# Designing a helical minibinder against rubredoxin

The target was rubredoxin, a small protein that holds an iron ion between cysteine side chains.

Target sequence: MPDLLSLPEAAAGESQQKQSGTNHGRYQCDICNYVYDPKVGDPDSGIAPGTPWEAVPDDWVCPVCGAGKAEFSPVT

The site lay mostly on its loops, including Asp30 to Cys32, Asp44 and the stretch from Val61 to Ala67, along with Asn33 in a strand and Glu71 in a helix. The starting binder had 90 residues and faced this surface with its second and third helices.

Starting binder: SIEELLRILEILLNILQILQEIVETQFSSKEAKELAKKMKKAKKINEKHIKEAKKEKNSKRKIRRRKKQITRMTKLIKVYIDQIIELANQ

Predicted structure:
């Protein structure tokens, strides 16, 4: 009786559900305090409104101080 | 010209340095010390961008990037001036 276990532990379900509807997704530059807000984006750098932080390209820099994404922290 | 843009960028670096020195010499609070550290990091980032730009071949794209850098550093200077004013009002 294999199963109830199914199959694999995780196979089932997961996951997918991780989409997260988390849209809390503002990030603040630790150097100059600029806030990236997904609702606004950074259109002057080609980042449209509605772009979640995870979709912002890794070569994007803060539009105020020039720091990379690694210098940003989530705003809670 | 690219040479004019690079000279403007050096002027903006000098302005950032002056603002950092004001914070370091005229204020001693914890907030002022944290601000001075952030200003120092921001200055180093922009110095690196200028050094990299001096190694690039001249092109229209290089000119556009340096104009964008001037716009960013101008905003940064305004942000830091506002923060210095906040320190002075405390």
């Amino acid at each position: 009786m294999p199963d109830l276990l199914s199959l694999p532990e995780a196979a089932a379900g997961e996951s997918q559900q991780k989409q997260s509807g988390t849209n809390h997704g503002r990030y603040q530059c630790d150097i100059c305090n600029y806030v990236y807000d997904p609702k606004v984006g950074d259109p002057d750098s080609g980042i449209a409104p509605g772009t979640p932080w995870e979709a912002v390209p890794d070569d994007w820099v803060c539009p105020v101080c020039g720091a990379g994404k690694a210098e940003f922290s989530p705003v809670t | 010209s690219i040479e004019e843009l690079l000279r403007i960028l050096e002027i903006l670096l000098n302005i950032l340095q002056i603002l950092q020195e004001i914070v370091e010499t005229q204020f001693s609070s914890k907030e002022a010390k944290e601000l001075a550290k952030k200003m120092k990091k921001a200055k180093k980032i922009n110095e690196k961008h200028i050094k990299e730009a001096k190694k690039e071949k001249n092109s229209k794209r290089k000119i556009r990037r340096r104009k964008k850098q001037i716009t960013r550093m101008t905003k940064l200077i305004k942000v830091y001036i506002d923060q210095i004013i906040e320190l002075a009002n405390q």

All structures and outcomes here were computed predictions, with no experimental check. Each design was built from and compared with the baseline, meaning the best design up to that point.

## 1. Position 35

The first design put lysine in place of Leu35, a residue of binder helix 2 with no lasting contact with the target. Computed binding went up, and this became the baseline.

Lys35 also stayed clear of the target, but the binder's Lys38 gained a hydrogen bond to the backbone of target Asp30, and its Lys41 formed a salt bridge with target Glu71. The effect was presumably indirect, perhaps a small shift in how helix 2 sat.

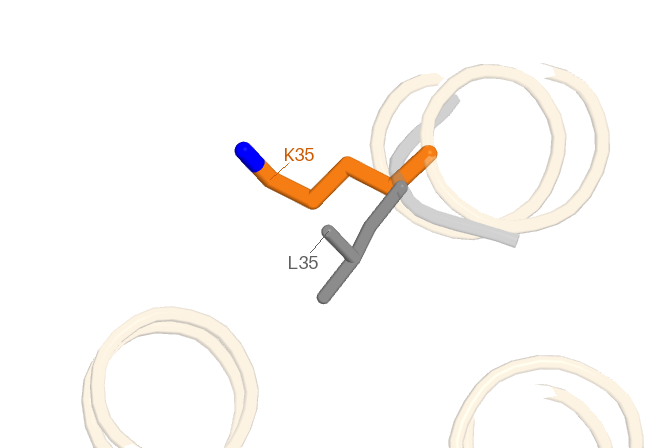
Lysine (orange) in place of Leu35 (gray), with no target residue near enough to appear in the blue used for the target in close-ups. Dashes in these pictures mark polar contacts in a single prediction; the text goes by what most predictions agree on, which may be fewer bonds.

## 2. Position 49

Threonine was tried in place of His49, which reached from binder helix 2 to hydrogen-bond with the backbone of target Gly66. The design came out behind in the prediction and was dropped.

The complex could not be modelled with confidence. Threonine can form hydrogen bonds, but it was probably too short to reach the same backbone.

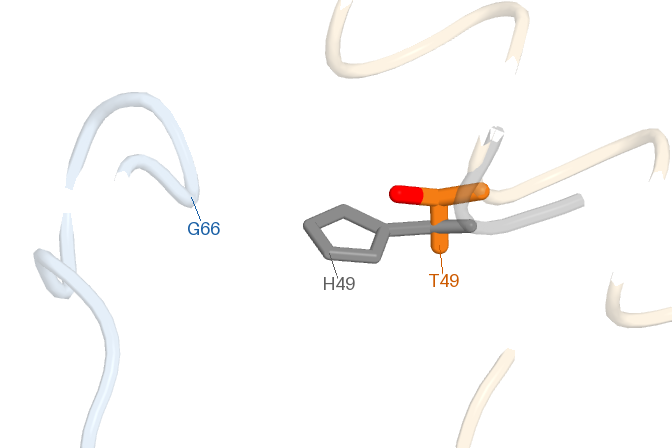
Threonine in place of His49, beside target Gly66.

## 3. Position 45

This design had valine in place of Ile45, whose side chain lay against target Gly66 and Ala67 from binder helix 2. It was expected to be a much weaker binder, so isoleucine stayed.

No reliable binding arrangement emerged. Glycine and alanine offer little side chain to meet, so the binder probably had to supply the bulk here, and valine is a carbon smaller.

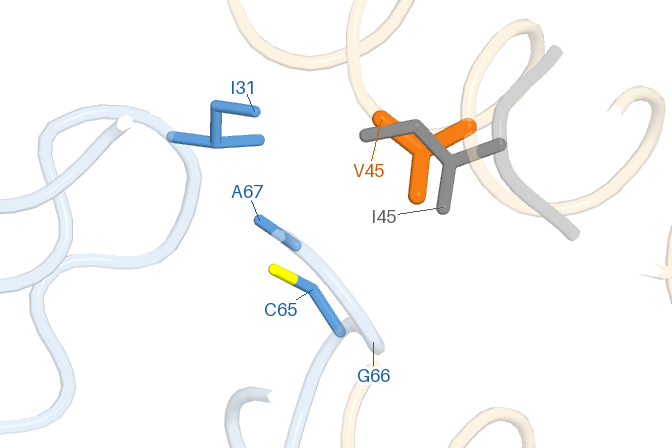
Valine in place of Ile45, with target Ile31, Cys65, Gly66 and Ala67.

## 4. Position 79

In binder helix 3, phenylalanine went in place of Val79, which only grazed target Cys32 and Val64. The calculation disfavored the change, and it was set aside.

The ring did rest against target Cys32 and Asn33, so the new contacts did not explain the result. Filling spare room at the interface was not enough to improve the prediction.

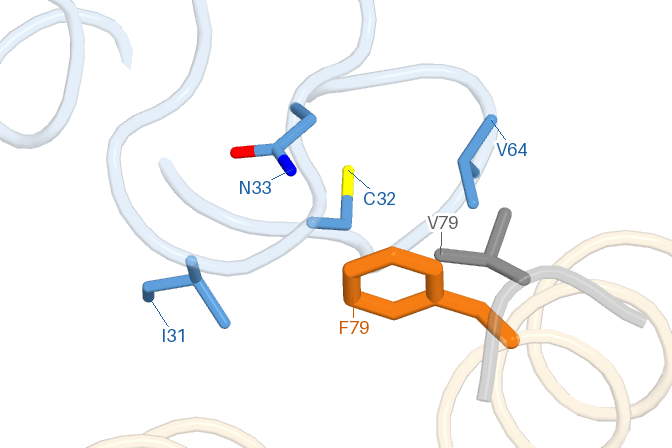
Phenylalanine in place of Val79, with target Ile31, Cys32, Asn33 and Val64.

## 5. Position 76

Tyrosine was put in place of Leu76, which sat in binder helix 3 against target Val64 and Cys65. Computed binding fell sharply, and the baseline stood.

The binder's position on the target became uncertain. A rigid ring with a polar tip may have fitted poorly on the small nonpolar patch that leucine covered.

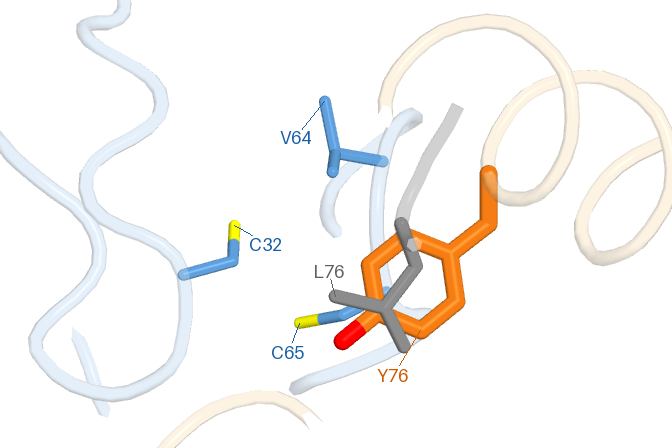
Tyrosine in place of Leu76, with target Cys32, Val64 and Cys65.

## 6. Position 76

Valine was then tried in place of Leu76, the binder's contact with target Val64 and Cys65. This design came out far behind in the prediction and was discarded.

Again there was no dependable model of the complex. With both a larger and a smaller side chain faring badly, the patch seemed to need leucine's particular length and shape. Nonpolar character alone did not suffice.

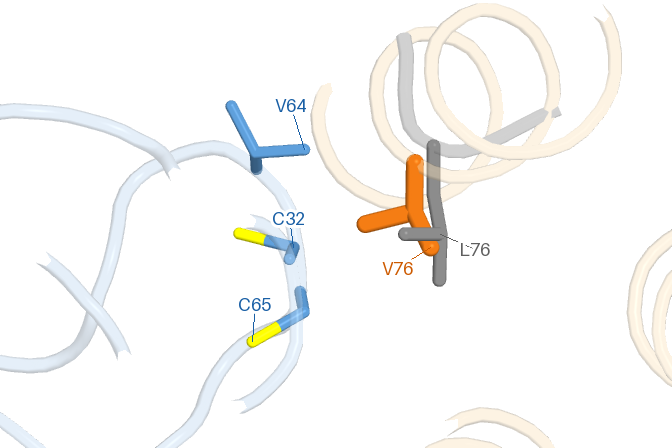
Valine in place of Leu76, laid onto the baseline's pose, with target Cys32, Val64 and Cys65.

## 7. Positions 38, 41 and 76

This design combined tyrosine in place of Lys38, glutamine in place of Lys41 and phenylalanine in place of Leu76. Binder Lys38 had touched target Asp30 and Ile31 and hydrogen-bonded to the Asp30 backbone. Binder Lys41 had touched target Ile31 and paired with Glu71, while Leu76 had covered target Val64 and Cys65. Together the changes were predicted to diminish binding greatly, and none was kept.

The calculation gave no trustworthy placement. Neutral glutamine cannot make a salt bridge, and a ring at position 76 had already fared badly, but the loss could not be assigned to any one change.

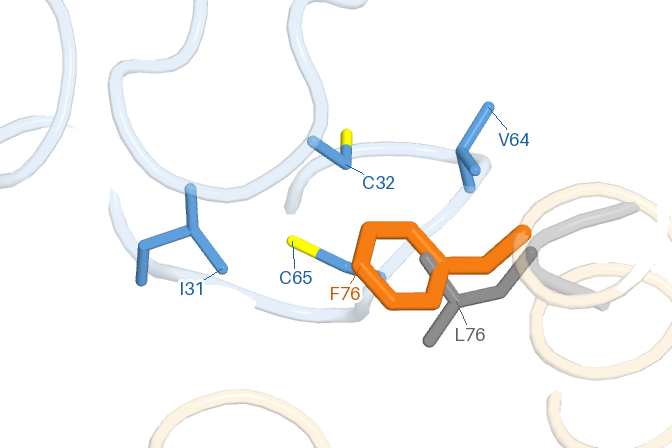
Phenylalanine in place of Leu76, laid onto the baseline's pose, with target Ile31, Cys32, Val64 and Cys65.

## 8. Position 72

Lysine went in place of Arg72, which stretched from binder helix 3 along target Pro63, Val64 and Gly66. The calculation strongly disfavored it, and arginine remained.

The way the proteins met was left in doubt. Since lysine keeps the positive charge, what mattered was probably arginine's longer reach and the flat guanidinium group it can lay against a loop.

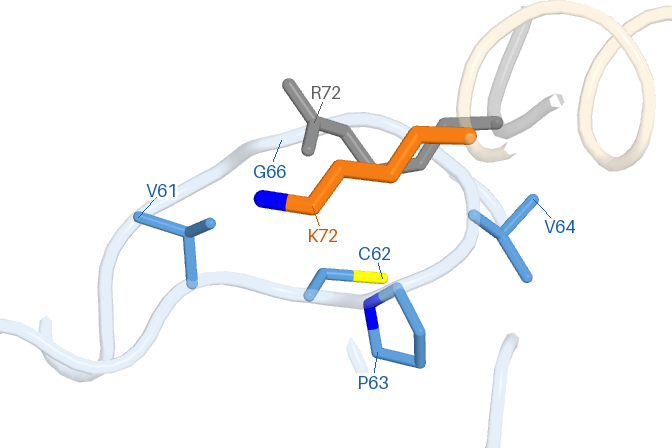
Lysine in place of Arg72, with target Val61 to Val64 and Gly66.

## 9. Position 59

Proline was put in place of Ser59, near the start of binder helix 3 and out of contact with the target. The design was expected to be a stronger binder and became the baseline.

Pro59 did not reach the target either, although binder Arg72 now also touched target Cys65. Proline is often well suited to the first turn of a helix, and it may have steadied this one.

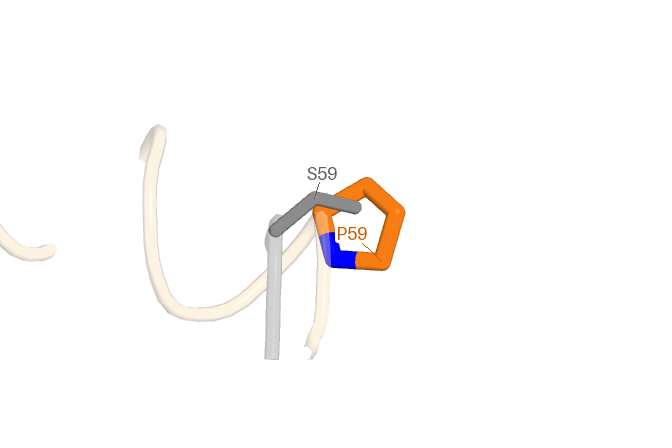
Proline in place of Ser59, with no target residue close enough to draw.

## 10. Position 46

This design had histidine in place of Asn46, the residue of binder helix 2 that hydrogen-bonded to the backbone of target Cys65. Computed binding dropped steeply, and the change was not kept.

Histidine preserved the hydrogen bond and also pressed against Cys65, but binder Arg72 lost contact with target Cys65 and Gly66. The bulkier side chain may have disturbed the fit around this loop.

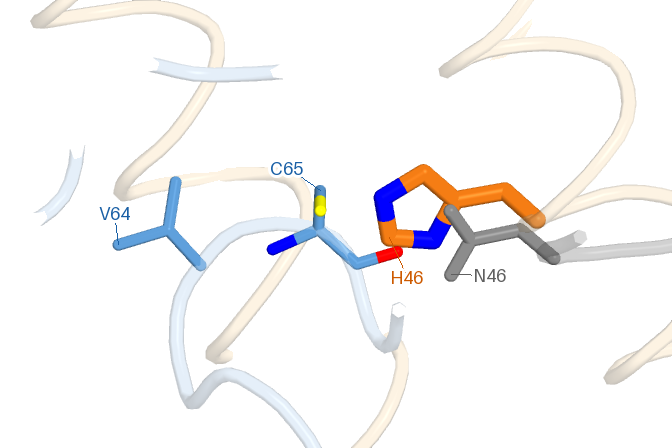
Histidine in place of Asn46, with target Val64 and Cys65.

## 11. Positions 20, 75 and 78

Isoleucine in place of Gln20 in binder helix 1 was combined with arginine in place of both Lys75 and Lys78 in helix 3. Of the old residues, only Lys75 had a persistent contact, with target Val64. The set was predicted to boost binding, and all three changes entered the baseline.

Arg75 kept the Val64 contact and added a hydrogen bond to the backbone of target Pro63, while Ile20 and Arg78 stayed off the target. That bond was a plausible source of the gain, though no design tested Arg75 alone.

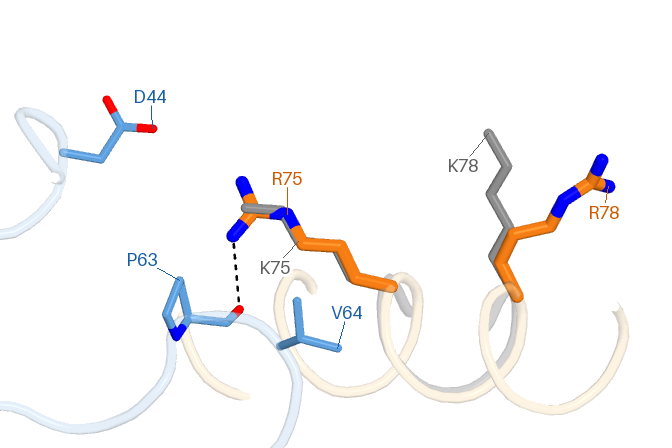
Arginine in place of Lys75 and Lys78, with target Asp44, Pro63 and Val64.

## 12. Positions 45 and 76

Glutamate in place of Ile45 was paired with isoleucine in place of Leu76. The old binder residues had covered target Gly66 and Ala67, and target Val64 and Cys65, respectively. The pair was expected to make a far weaker binder and was dropped.

No convincing complex was predicted. Glutamate brought a charge to a nonpolar contact, and isoleucine branches closer to the backbone than leucine does. Either or both could have spoiled the fit.

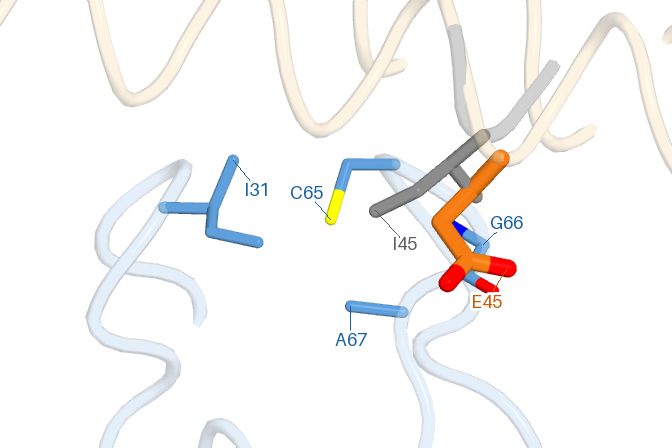
Glutamate in place of Ile45, laid onto the baseline's pose, with target Ile31, Cys65, Gly66 and Ala67.

## 13. Positions 26 and 33

This design carried histidine in place of Gln26 in binder helix 1 and arginine in place of Lys33 in helix 2. Neither old residue had a regular contact with the target. It came out ahead in the prediction, and both changes were carried forward.

The new residues also stayed away from the target. Binder His49 and Arg72 even lost some packing against target Gly66, though His49 kept its hydrogen bond. The contacts did not account for the gain.

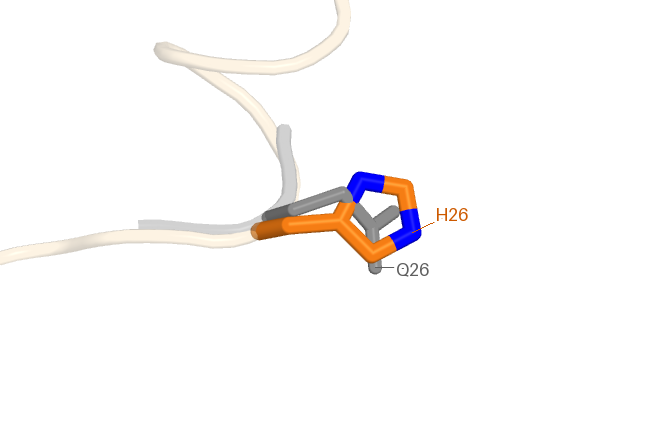
Histidine in place of Gln26, with no target residue close enough to draw.

## 14. Positions 46 and 49

Arginine went in place of both Asn46 and His49, the binder's hydrogen-bond partners for the backbones of target Cys65 and Gly66. Computed binding went down, leaving the baseline as it was.

Arg49 still bonded to Gly66, but Arg46 only brushed Cys65. Binder Lys38 also lost its packing against target Ile31, and binder Tyr80 lost a hydrogen bond to that residue's backbone. Crowding at position 46 would fit the earlier histidine result, although these two changes were not separated.

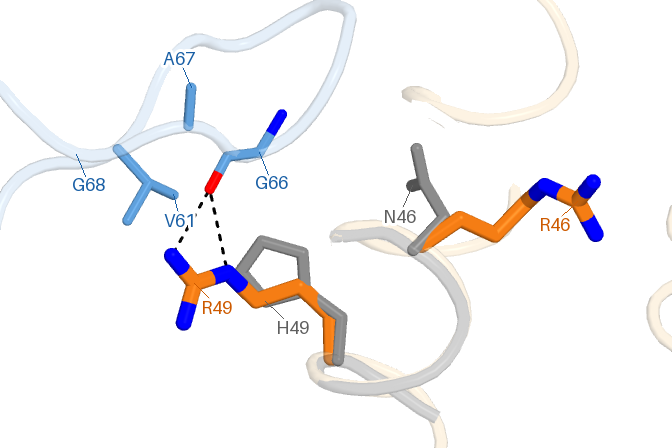
Arginine in place of Asn46 and His49, with the old binder laid onto the new pose, beside target Val61, Gly66, Ala67 and Gly68.

## 15. Position 63

Arginine was tried in place of Ile63, a residue of binder helix 3 that lay away from the target. It was predicted to diminish binding severely and was not adopted.

Arg63 made no lasting contact itself. Binder Arg72 gained a contact with target Cys65, but Lys38 lost its packing against target Asp30 and Ile31, and Asn46 lost its bond to target Cys65. Isoleucine may have helped hold the binder's helices in register.

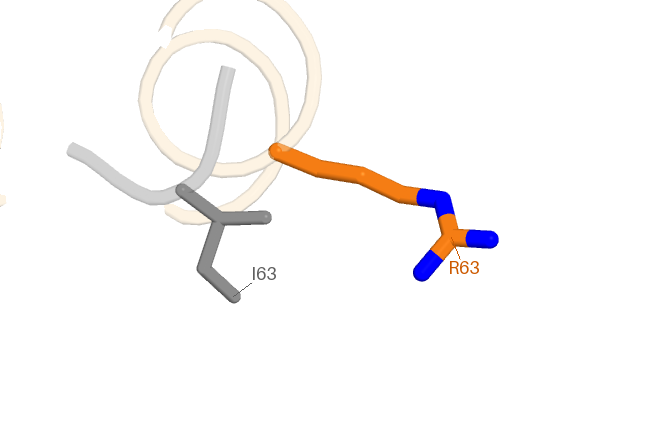
Arginine in place of binder Ile63, with no target residue close enough to draw.

## 16. Position 51

In binder helix 2, arginine went in place of Lys51, which did not engage the target. Computed binding was essentially unchanged, and lysine was retained.

Arginine did not engage it either, so exchanging one positive side chain for another probably mattered little here.

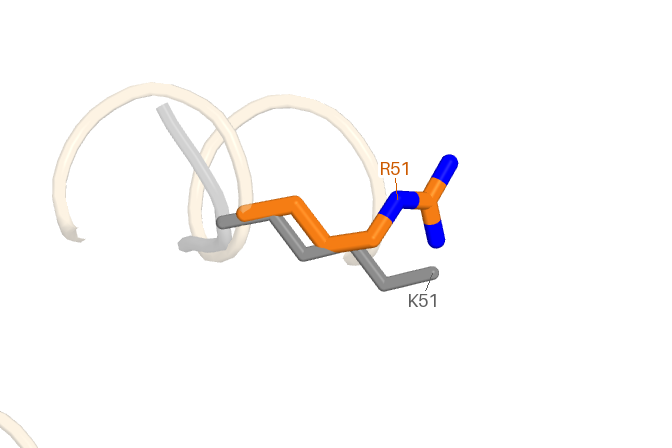
Arginine in place of Lys51, with no target residue close enough to draw.

## 17. Position 2

Methionine was put in place of Ile2, at the start of binder helix 1 and clear of the target. The design came out about level in the prediction, so the baseline stood.

Methionine likewise made no lasting contact, and this position seemed to tolerate either nonpolar residue.

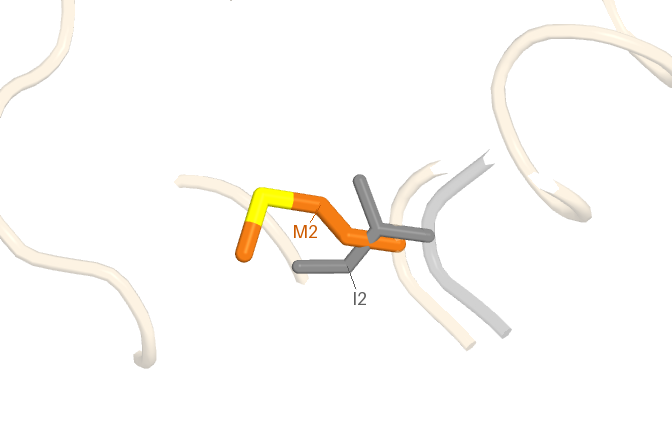
Methionine in place of Ile2, with no target residue close enough to draw.

## The best design

Design 13 was the best overall. It carried Ile20, His26, Arg33, Lys35, Pro59, Arg75 and Arg78, of which only Arg75 steadily touched the target. Its interface was modelled with confidence, and it was expected to be a much stronger binder than the starting design.

Final binder: SIEELLRILEILLNILQILIEIVETHFSSKEAREKAKKMKKAKKINEKHIKEAKKEKNPKRKIRRRKKQITRMTRLIRVYIDQIIELANQ

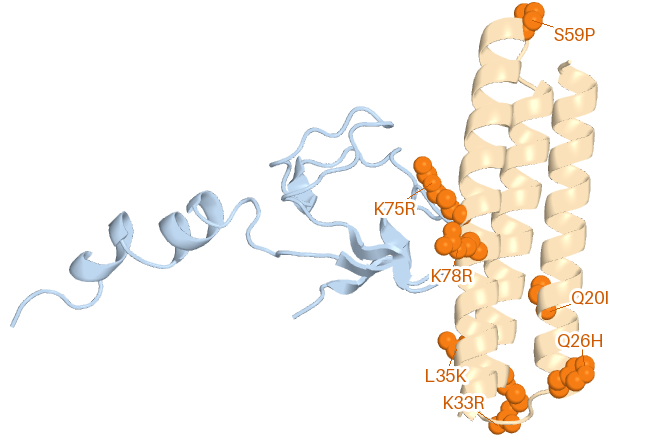
The final complex, with the target in pale blue, the binder in pale orange and the side chains that differ from the start as orange spheres.

## What the predictions favored

The predictions favored a close fit around the target loop from Pro63 to Ala67. On the binder, that meant leucine at 76 against target Val64 and Cys65, isoleucine at 45 over Gly66 and Ala67, and arginine at 72 along Pro63 and Val64. Even similar side chains, such as valine at 45 or lysine at 72, were strongly disfavored.

The loop's backbone offered hydrogen bonds to polar side chains of suitable length. In the best design, compact Asn46 reached target Cys65, His49 reached Gly66 and Arg75 reached Pro63. On the neighboring surface, binder Lys38 and Lys41 laid their long chains against target Ile31 while their charged tips met the Asp30 backbone and Glu71, respectively. Binder Tyr80 added a hydrogen bond to the backbone of target Ile31.

The calculations argued against rings at binder positions 76 and 79, larger residues at 46, a short one at 49 and arginine at 63. They favored leaving the central contacts intact and seeking gains around them, including at positions away from the target, such as lysine at 35 and proline at 59.